User: The target is a DUF3168 domain-containing protein from Ahrensia, possibly just one domain of it: MSAGALQKALFDLLSQDPALTGLLGDERVHDAVPKNRKFPFLVIGDLTANDWSTSDYLGQAFIVTLRVWSSAQGRKEIYDICQRVRTLMKSDIQLPNGSQSHLVMTWPVSERFEREIAARSMRATLRFRILLEPKN

The starting binder is a nanobody, numbered sequentially along its chain: EVQLVESGGGLVQPGGSLRLSCVGSGRIFSNFPMGWYRQAPGQEPEFLARIKQGGRTYYADSVKGRFTISRDLAKSTVYLQMDYLKPEDTAVYYCNAIVFEERKPAWGQGTQVTVSS

The two are predicted to dock like this:
């Protein structure tokens, strides 16, 4: 239930930001790696949900994986894209209207950069922990 | 370790106002979401208000328009202003802080609010 709302909120946040769209050159935010890979692009990967509740608190945590691919010479493009992504992920992210939860906190977990030799590209993997709690 | 202390509870007549305070100690105050809950005897805890890391606030429908959460970061204090109090607002009021590294919220000990004619 909350995963769908979070997925939509992240997609809207990332696909609609003018600065990120400018760095990607187009609205290249996807839910899966596209068959026709036009670089650079960003994929919203797995959302892994975990219960974050006690007897006195109801909450749900997610680990969210975001991946960015770049074919540019050097690393400036992918670093600039990732920096903008980190900034957006720290912003006050709004879940869709009618959601039963609201986003309480986003915490960065890791960043990893890897070269994909066969595709002549570099991939960044960013992971965030996100806590949601019920509105009521 | 994070410790929270509520104060400002008491007896008030219906229609009255109270301001609750939650003072924190430890390393919590510029970056952690803070919130207010209440619990009446024999009932589950009820969410009232949250102030998030960026200052945005959320309110439960039952108190929207009557209660206001705010924060003074210099004093490490979160407030709950409660207006137009009703007998059904009678409860123990708790604040909490979301400290994600601790895998659970930090809670205060609570302050009693009693609204009676």
């Amino acid at each position: 239930m909350s995963a769908g709302a979070l997925q939509k909120a992240l997609f809207d946040l990332l696909s609609q930001d003018p600065a990120l769209t400018g760095l990607l050159g187009d609205e290249r935010v996807h839910d899966a790696v596209p068959k026709n890979r036009k670089f650079p692009f960003l994929v919203i990967g797995d959302l892994t949900a975990n219960d974050w509740s006690t007897s006195d608190y109801l909450g749900q945590a997610f680990i969210v994986t975001l991946r960015v691919w770049s074919s540019a010479q050097g690393r400036k493009e992918i670093y600039d894209i990732c920096q903008r992504v980190r900034t957006l992920m720290k912003s006050d992210i709004q879940l869709p209207n009618g959601s039963q939860s609201h986003l309480v906190m986003t915490w960065p977990v890791s960043e990893r950069f890897e070269r994909e030799i066969a595709a002549r590209s570099m991939r960044a993997t960013l992971r965030f922990r996100i806590l949601l709690e019920p509105k009521n | 370790e994070v410790q929270l202390v509520e104060s400002g509870g008491g007896l008030v007549q219906p229609g009255g106002s109270l301001r609750l305070s939650c003072v924190g100690s430890g390393r919590i105050f510029s970056n952690f979401p803070m919130g207010w809950y209440r619990q009446a005897p024999g009932q589950e805890p009820e969410f009232l208000a949250r102030i998030k890391q960026g200052g945005r606030t959320y309110y439960a429908d039952s108190v929207k328009g009557r209660f206001t959460i705010s924060r003074d970061l210099a004093k490490s204090t979160v407030y709950l202003q409660m207006d137009y109090l009703k007998p059904e607002d009678t409860a123990v009021y708790y604040c909490n802080a979301i400290v994600f590294e601790e895998r659970k919220p930090a809670w205060g000990q609570g302050t009693q609010v009693t609204v009676s004619s």

Where do they meet?

Advisor: The site spans the target's strand residues H102 to M105, W107, L131 and E133, and loops bearing W52, D56, Y57 and D92. The binder's P33 rests on V104 and M105, while its R50, K52 and R56 pair with the acidic E133 and D92. Its CDR3 and framework cover the W52 and Y57 region. All structures and binding effects here are computed estimates, untested by experiment.

User: Calling the best design so far the parent, can Y58S/P105M out-bind it in the prediction?

Advisor: No, it is predicted to fall short. In the parent, CDR2's Y58 lies against the target's H102, and CDR3's P105 against its W52 and Y57. The variant cannot be placed reliably. Losing either ring could be responsible.

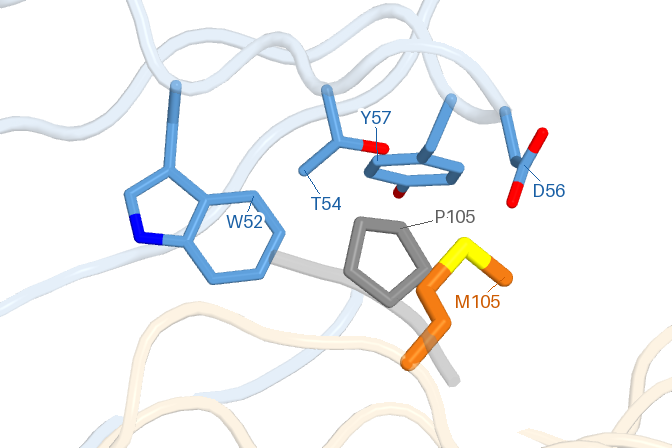
P105M near the target's W52, D56 and Y57, with the old side chain gray, the new one orange and target residues blue. Dashes in these pictures mark polar contacts in a single prediction; some don't hold up in repeat predictions, and the text doesn't count them.

User: Does F100P, in CDR3, improve the predicted affinity?

Advisor: Yes, predicted affinity improves, and this becomes the parent. F100 only grazes the target's R129, whereas proline settles against its M105 and W107. Framework F47 also gains contact with the target's E133. A compact ring that restricts the backbone may seat the loop better on this nonpolar patch.

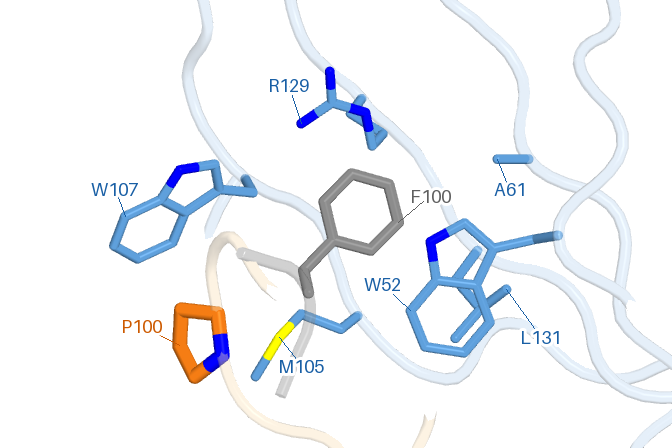
F100P beside the target's M105, W107 and R129.

User: How does P33Y/P100F affect the computed favourability of binding?

Advisor: It goes down sharply, and no dependable binding mode emerges. The parent's prolines cover the target's V104, M105 and W107. Restoring F100 undoes the previous gain, and a tyrosine at CDR1 position 33 may be too bulky as well.

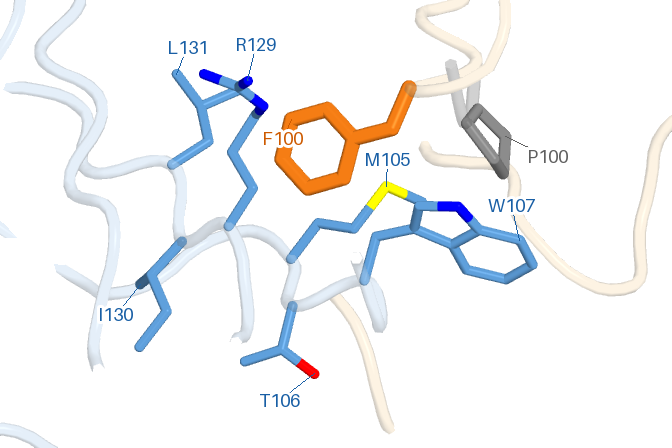
P100F near the target's M105, W107 and L131.

User: Classify P33S/K52R/P105A as likely affinity-enhancing, affinity-reducing or neutral.

Advisor: Strongly affinity-reducing in the prediction, with the placement left uncertain. The parent's K52, in CDR2, forms a salt bridge with the target's D92 and hydrogen-bonds to its I93 and L103 backbone. Arginine keeps the charge but changes the geometry, and two interface prolines go with it, so blame cannot be assigned.

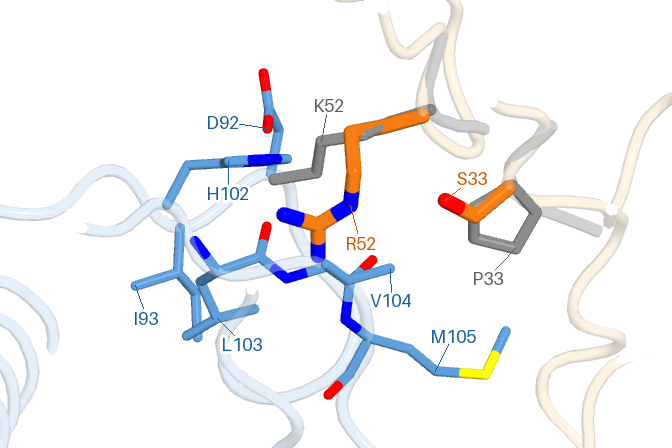
K52R and P33S laid onto the earlier pose, near the target's D92, L103, V104 and M105.

User: Is binding expected to get worse or better with R50H/P100M/P105A?

Advisor: Much worse, most likely. CDR2's R50 touches the target's H102 and pairs with its E133, a salt bridge that the shorter, mostly neutral histidine is unlikely to keep. Removing both prolines may also loosen CDR3. No trustworthy complex is available to check either idea.

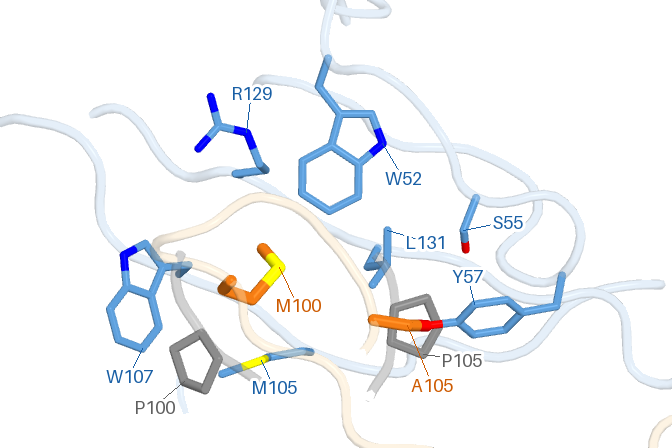
P100M and P105A near the target's W52, Y57, M105 and W107.

User: Is N96F/P105T predicted to out-bind the parent?

Advisor: No, it is predicted to fall far short, with no convincing fit. N96, at the base of CDR3, only brushes the target's Y57, while P105 lies against W52 and Y57. Phenylalanine might crowd that spot, or threonine might match the aromatic rings poorly.

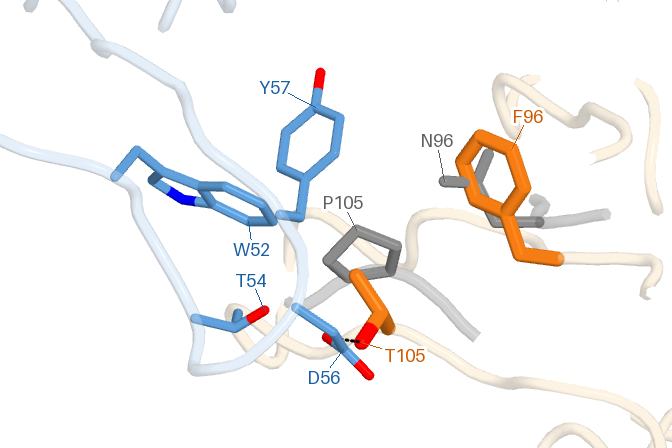
P105T and N96F near the target's W52, D56 and Y57.

User: Does P100F/R103M, both in CDR3, improve the modelled affinity?

Advisor: No, modelled affinity drops. F100 still touches the target's M105 and W107. Where R103 skims the target's W52, M103 makes a backbone hydrogen bond to it and contacts W52, W107 and R129. Elsewhere, the binder's I98 loses the target's V104, and Y58 replaces F47 against the target's K135. The new contacts may come at the expense of the loop's overall fit.

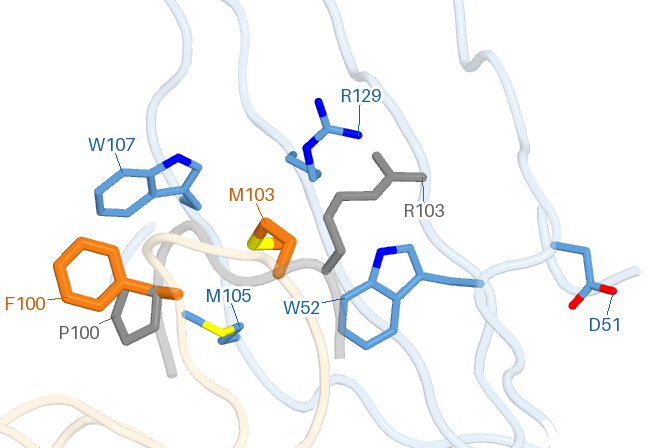
R103M and P100F beside the target's W52, M105, W107 and R129.

User: What does E101M do to the computed favourability of binding?

Advisor: It is essentially unaffected in the model, so the parent stays. CDR3's E101 has no lasting target contact, and methionine reaches the target's W107. That extra nonpolar contact apparently adds little.

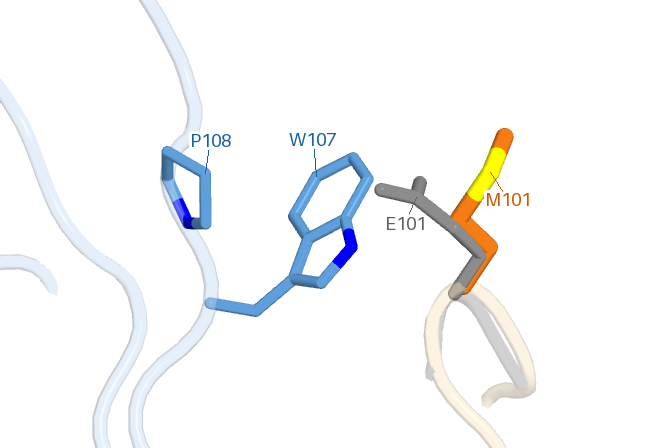
E101M near the target's W107 and P108.

User: How would you classify P100T: enhancing, reducing or neutral?

Advisor: Neutral for predicted affinity, and it is not kept. Threonine loses proline's contact with the target's M105 and only grazes its W107, but the binder's I98 now reaches that tryptophan. Since proline beats phenylalanine and ties with threonine, compactness may matter more here than the ring itself.

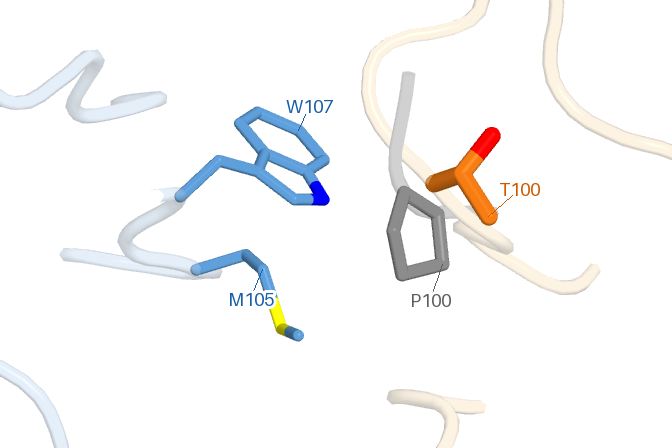
P100T beside the target's M105 and W107.

User: Should binding get worse or better with P33R/R103K?

Advisor: Worse, most likely, and the binder sits in a different pose. R33 leaves the target's V104 and M105 for K135, touching it and hydrogen-bonding to its backbone. Position 103 moves from the edge of the target's W52 to its Q94. A long, charged residue may not suit P33's nonpolar seat, though neither mutation is isolated.

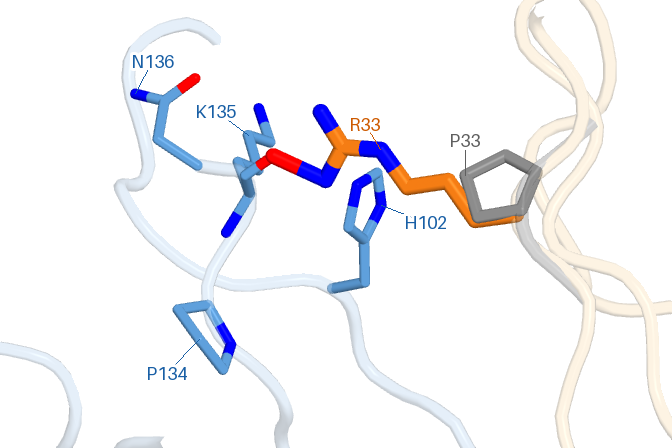
P33R near the target's H102, P134 and K135, with the old binder laid onto the new pose.

User: Can G54S/K104R out-bind the parent in the model?

Advisor: Yes, it is predicted to, and it becomes the new parent. CDR2's G54 has no stable contact, while serine touches the target's D92 and hydrogen-bonds to it. In CDR3, position 104 trades contact with the target's T54 for a glancing one with W52. The serine is the more visible explanation, but credit belongs to the pair.

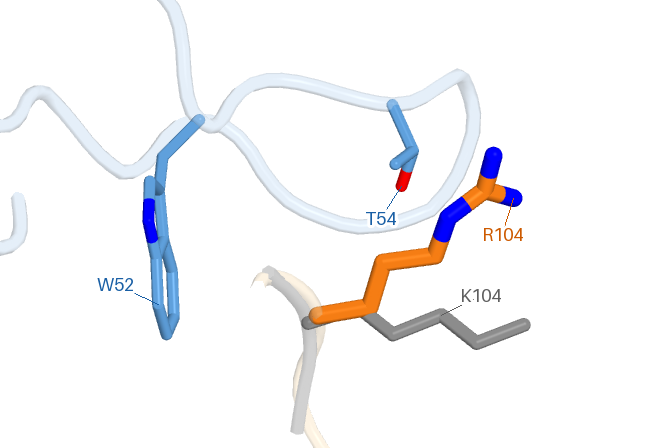
K104R near the target's W52 and T54.

User: Does P33A/Y58T/P105W improve the expected affinity?

Advisor: No, expected affinity drops steeply, and the binder has no credible placement. This alters the contacts with the target's V104 and M105, its H102, and its W52 and Y57 all at once. Two side chains shrink and one grows greatly, any of which could spoil the fit.

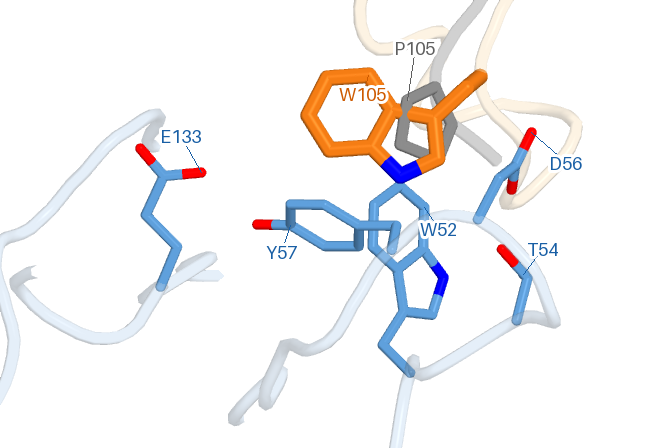
P105W near the target's W52, D56 and Y57.

User: How is the modelled favourability of binding affected by S54G/I98H?

Advisor: It goes down a long way. Glycine gives up the hydrogen bond to the target's D92. In CDR3, I98 nestles among the target's W52, V104 and L131. Histidine loses W52, keeps the other two, and adds M105 and a hydrogen bond to Y57. The binder's E101 and framework W107 gain contacts, but its Y37, K52 and P100 each lose one. A polar ring may be unwelcome in this hydrophobic cluster, although the lost serine could contribute.

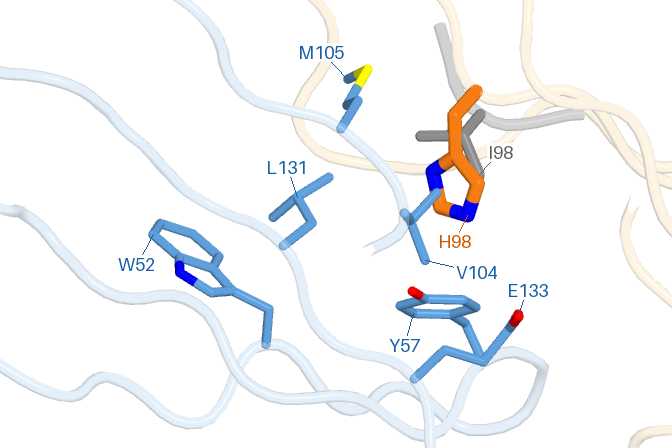
I98H among the target's W52, Y57, V104, M105 and L131.

User: Is R103M alone likely to be enhancing, reducing or neutral?

Advisor: Neutral in the prediction, leaving the parent unchanged. Both side chains only skim the target's W52, and the binder's P105 loses its contact there. This points to P100F as the cause of the P100F/R103M decline, though the parent has since changed.

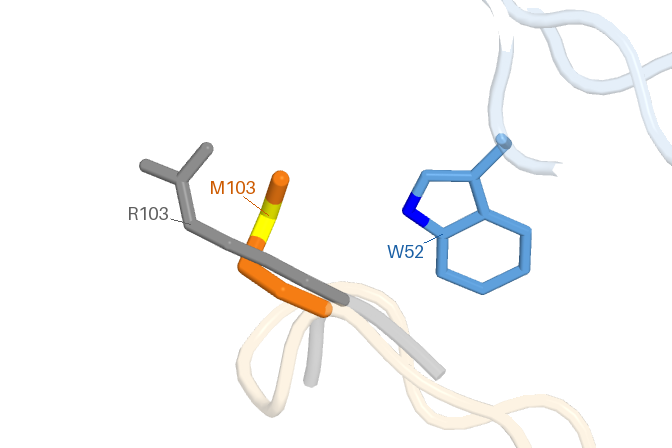
R103M beside the target's W52.

User: Is binding predicted to get worse or better with K52L/S54L/V99L?

Advisor: Better, most likely, and all three are kept. L52 gives up lysine's salt bridge with the target's D92 and its backbone hydrogen bonds, but still touches V104. L54 trades serine's hydrogen bond for packing against the target's S91 and D92. In CDR3, V99 has no persistent contact, and L99 just reaches the target's W52.

Elsewhere, the binder's F32 meets the target's M105, and Y58 hydrogen-bonds to its E133, while Y37 loses E133 and F47 loses both E133 and H102. Nonpolar packing may make up for the lost polar bonds, which carry a cost in displaced water, but no single leucine can be credited.

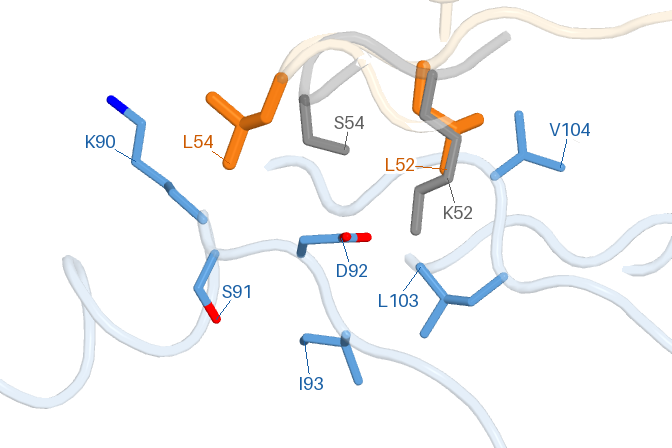
K52L and S54L near the target's S91, D92, L103 and V104.

User: Which design is best overall?

Advisor: This last variant, which has a confidently modelled interface and is predicted to bind far better than the start. It carries K52L/G54L/V99L/F100P/K104R: EVQLVESGGGLVQPGGSLRLSCVGSGRIFSNFPMGWYRQAPGQEPEFLARILQLGRTYYADSVKGRFTISRDLAKSTVYLQMDYLKPEDTAVYYCNAILPEERRPAWGQGTQVTVSS

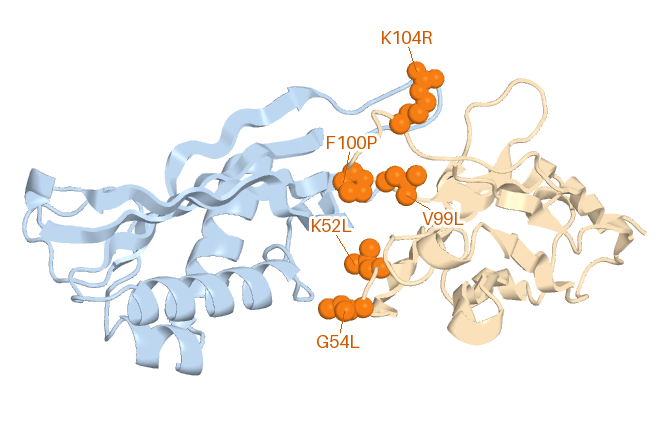
The final complex, with the target pale blue, the binder pale orange and side chains that differ from the start as orange spheres.

User: What does this target want from a binder?

Advisor: The predictions favor nonpolar cover for its W52, Y57, V104, M105, W107 and L131. The binder supplies this through F32, P33, Y37, L52, I98, P100 and P105. At position 100, the only one where a single mutation gives a gain, they prefer a compact residue to phenylalanine.

They also favor designs that keep polar partners for the target's acids: R50 and Y58 for E133, and R56 for D92. The K52 salt bridge appears dispensable when leucines occupy positions 52, 54 and 99, and methionine at 101 or 103 brings no predicted gain.

The changes to avoid are replacing P33 or P105 and putting histidine at 98. Every such variant is predicted to bind worse, although each carries other mutations too, so those warnings remain inferences.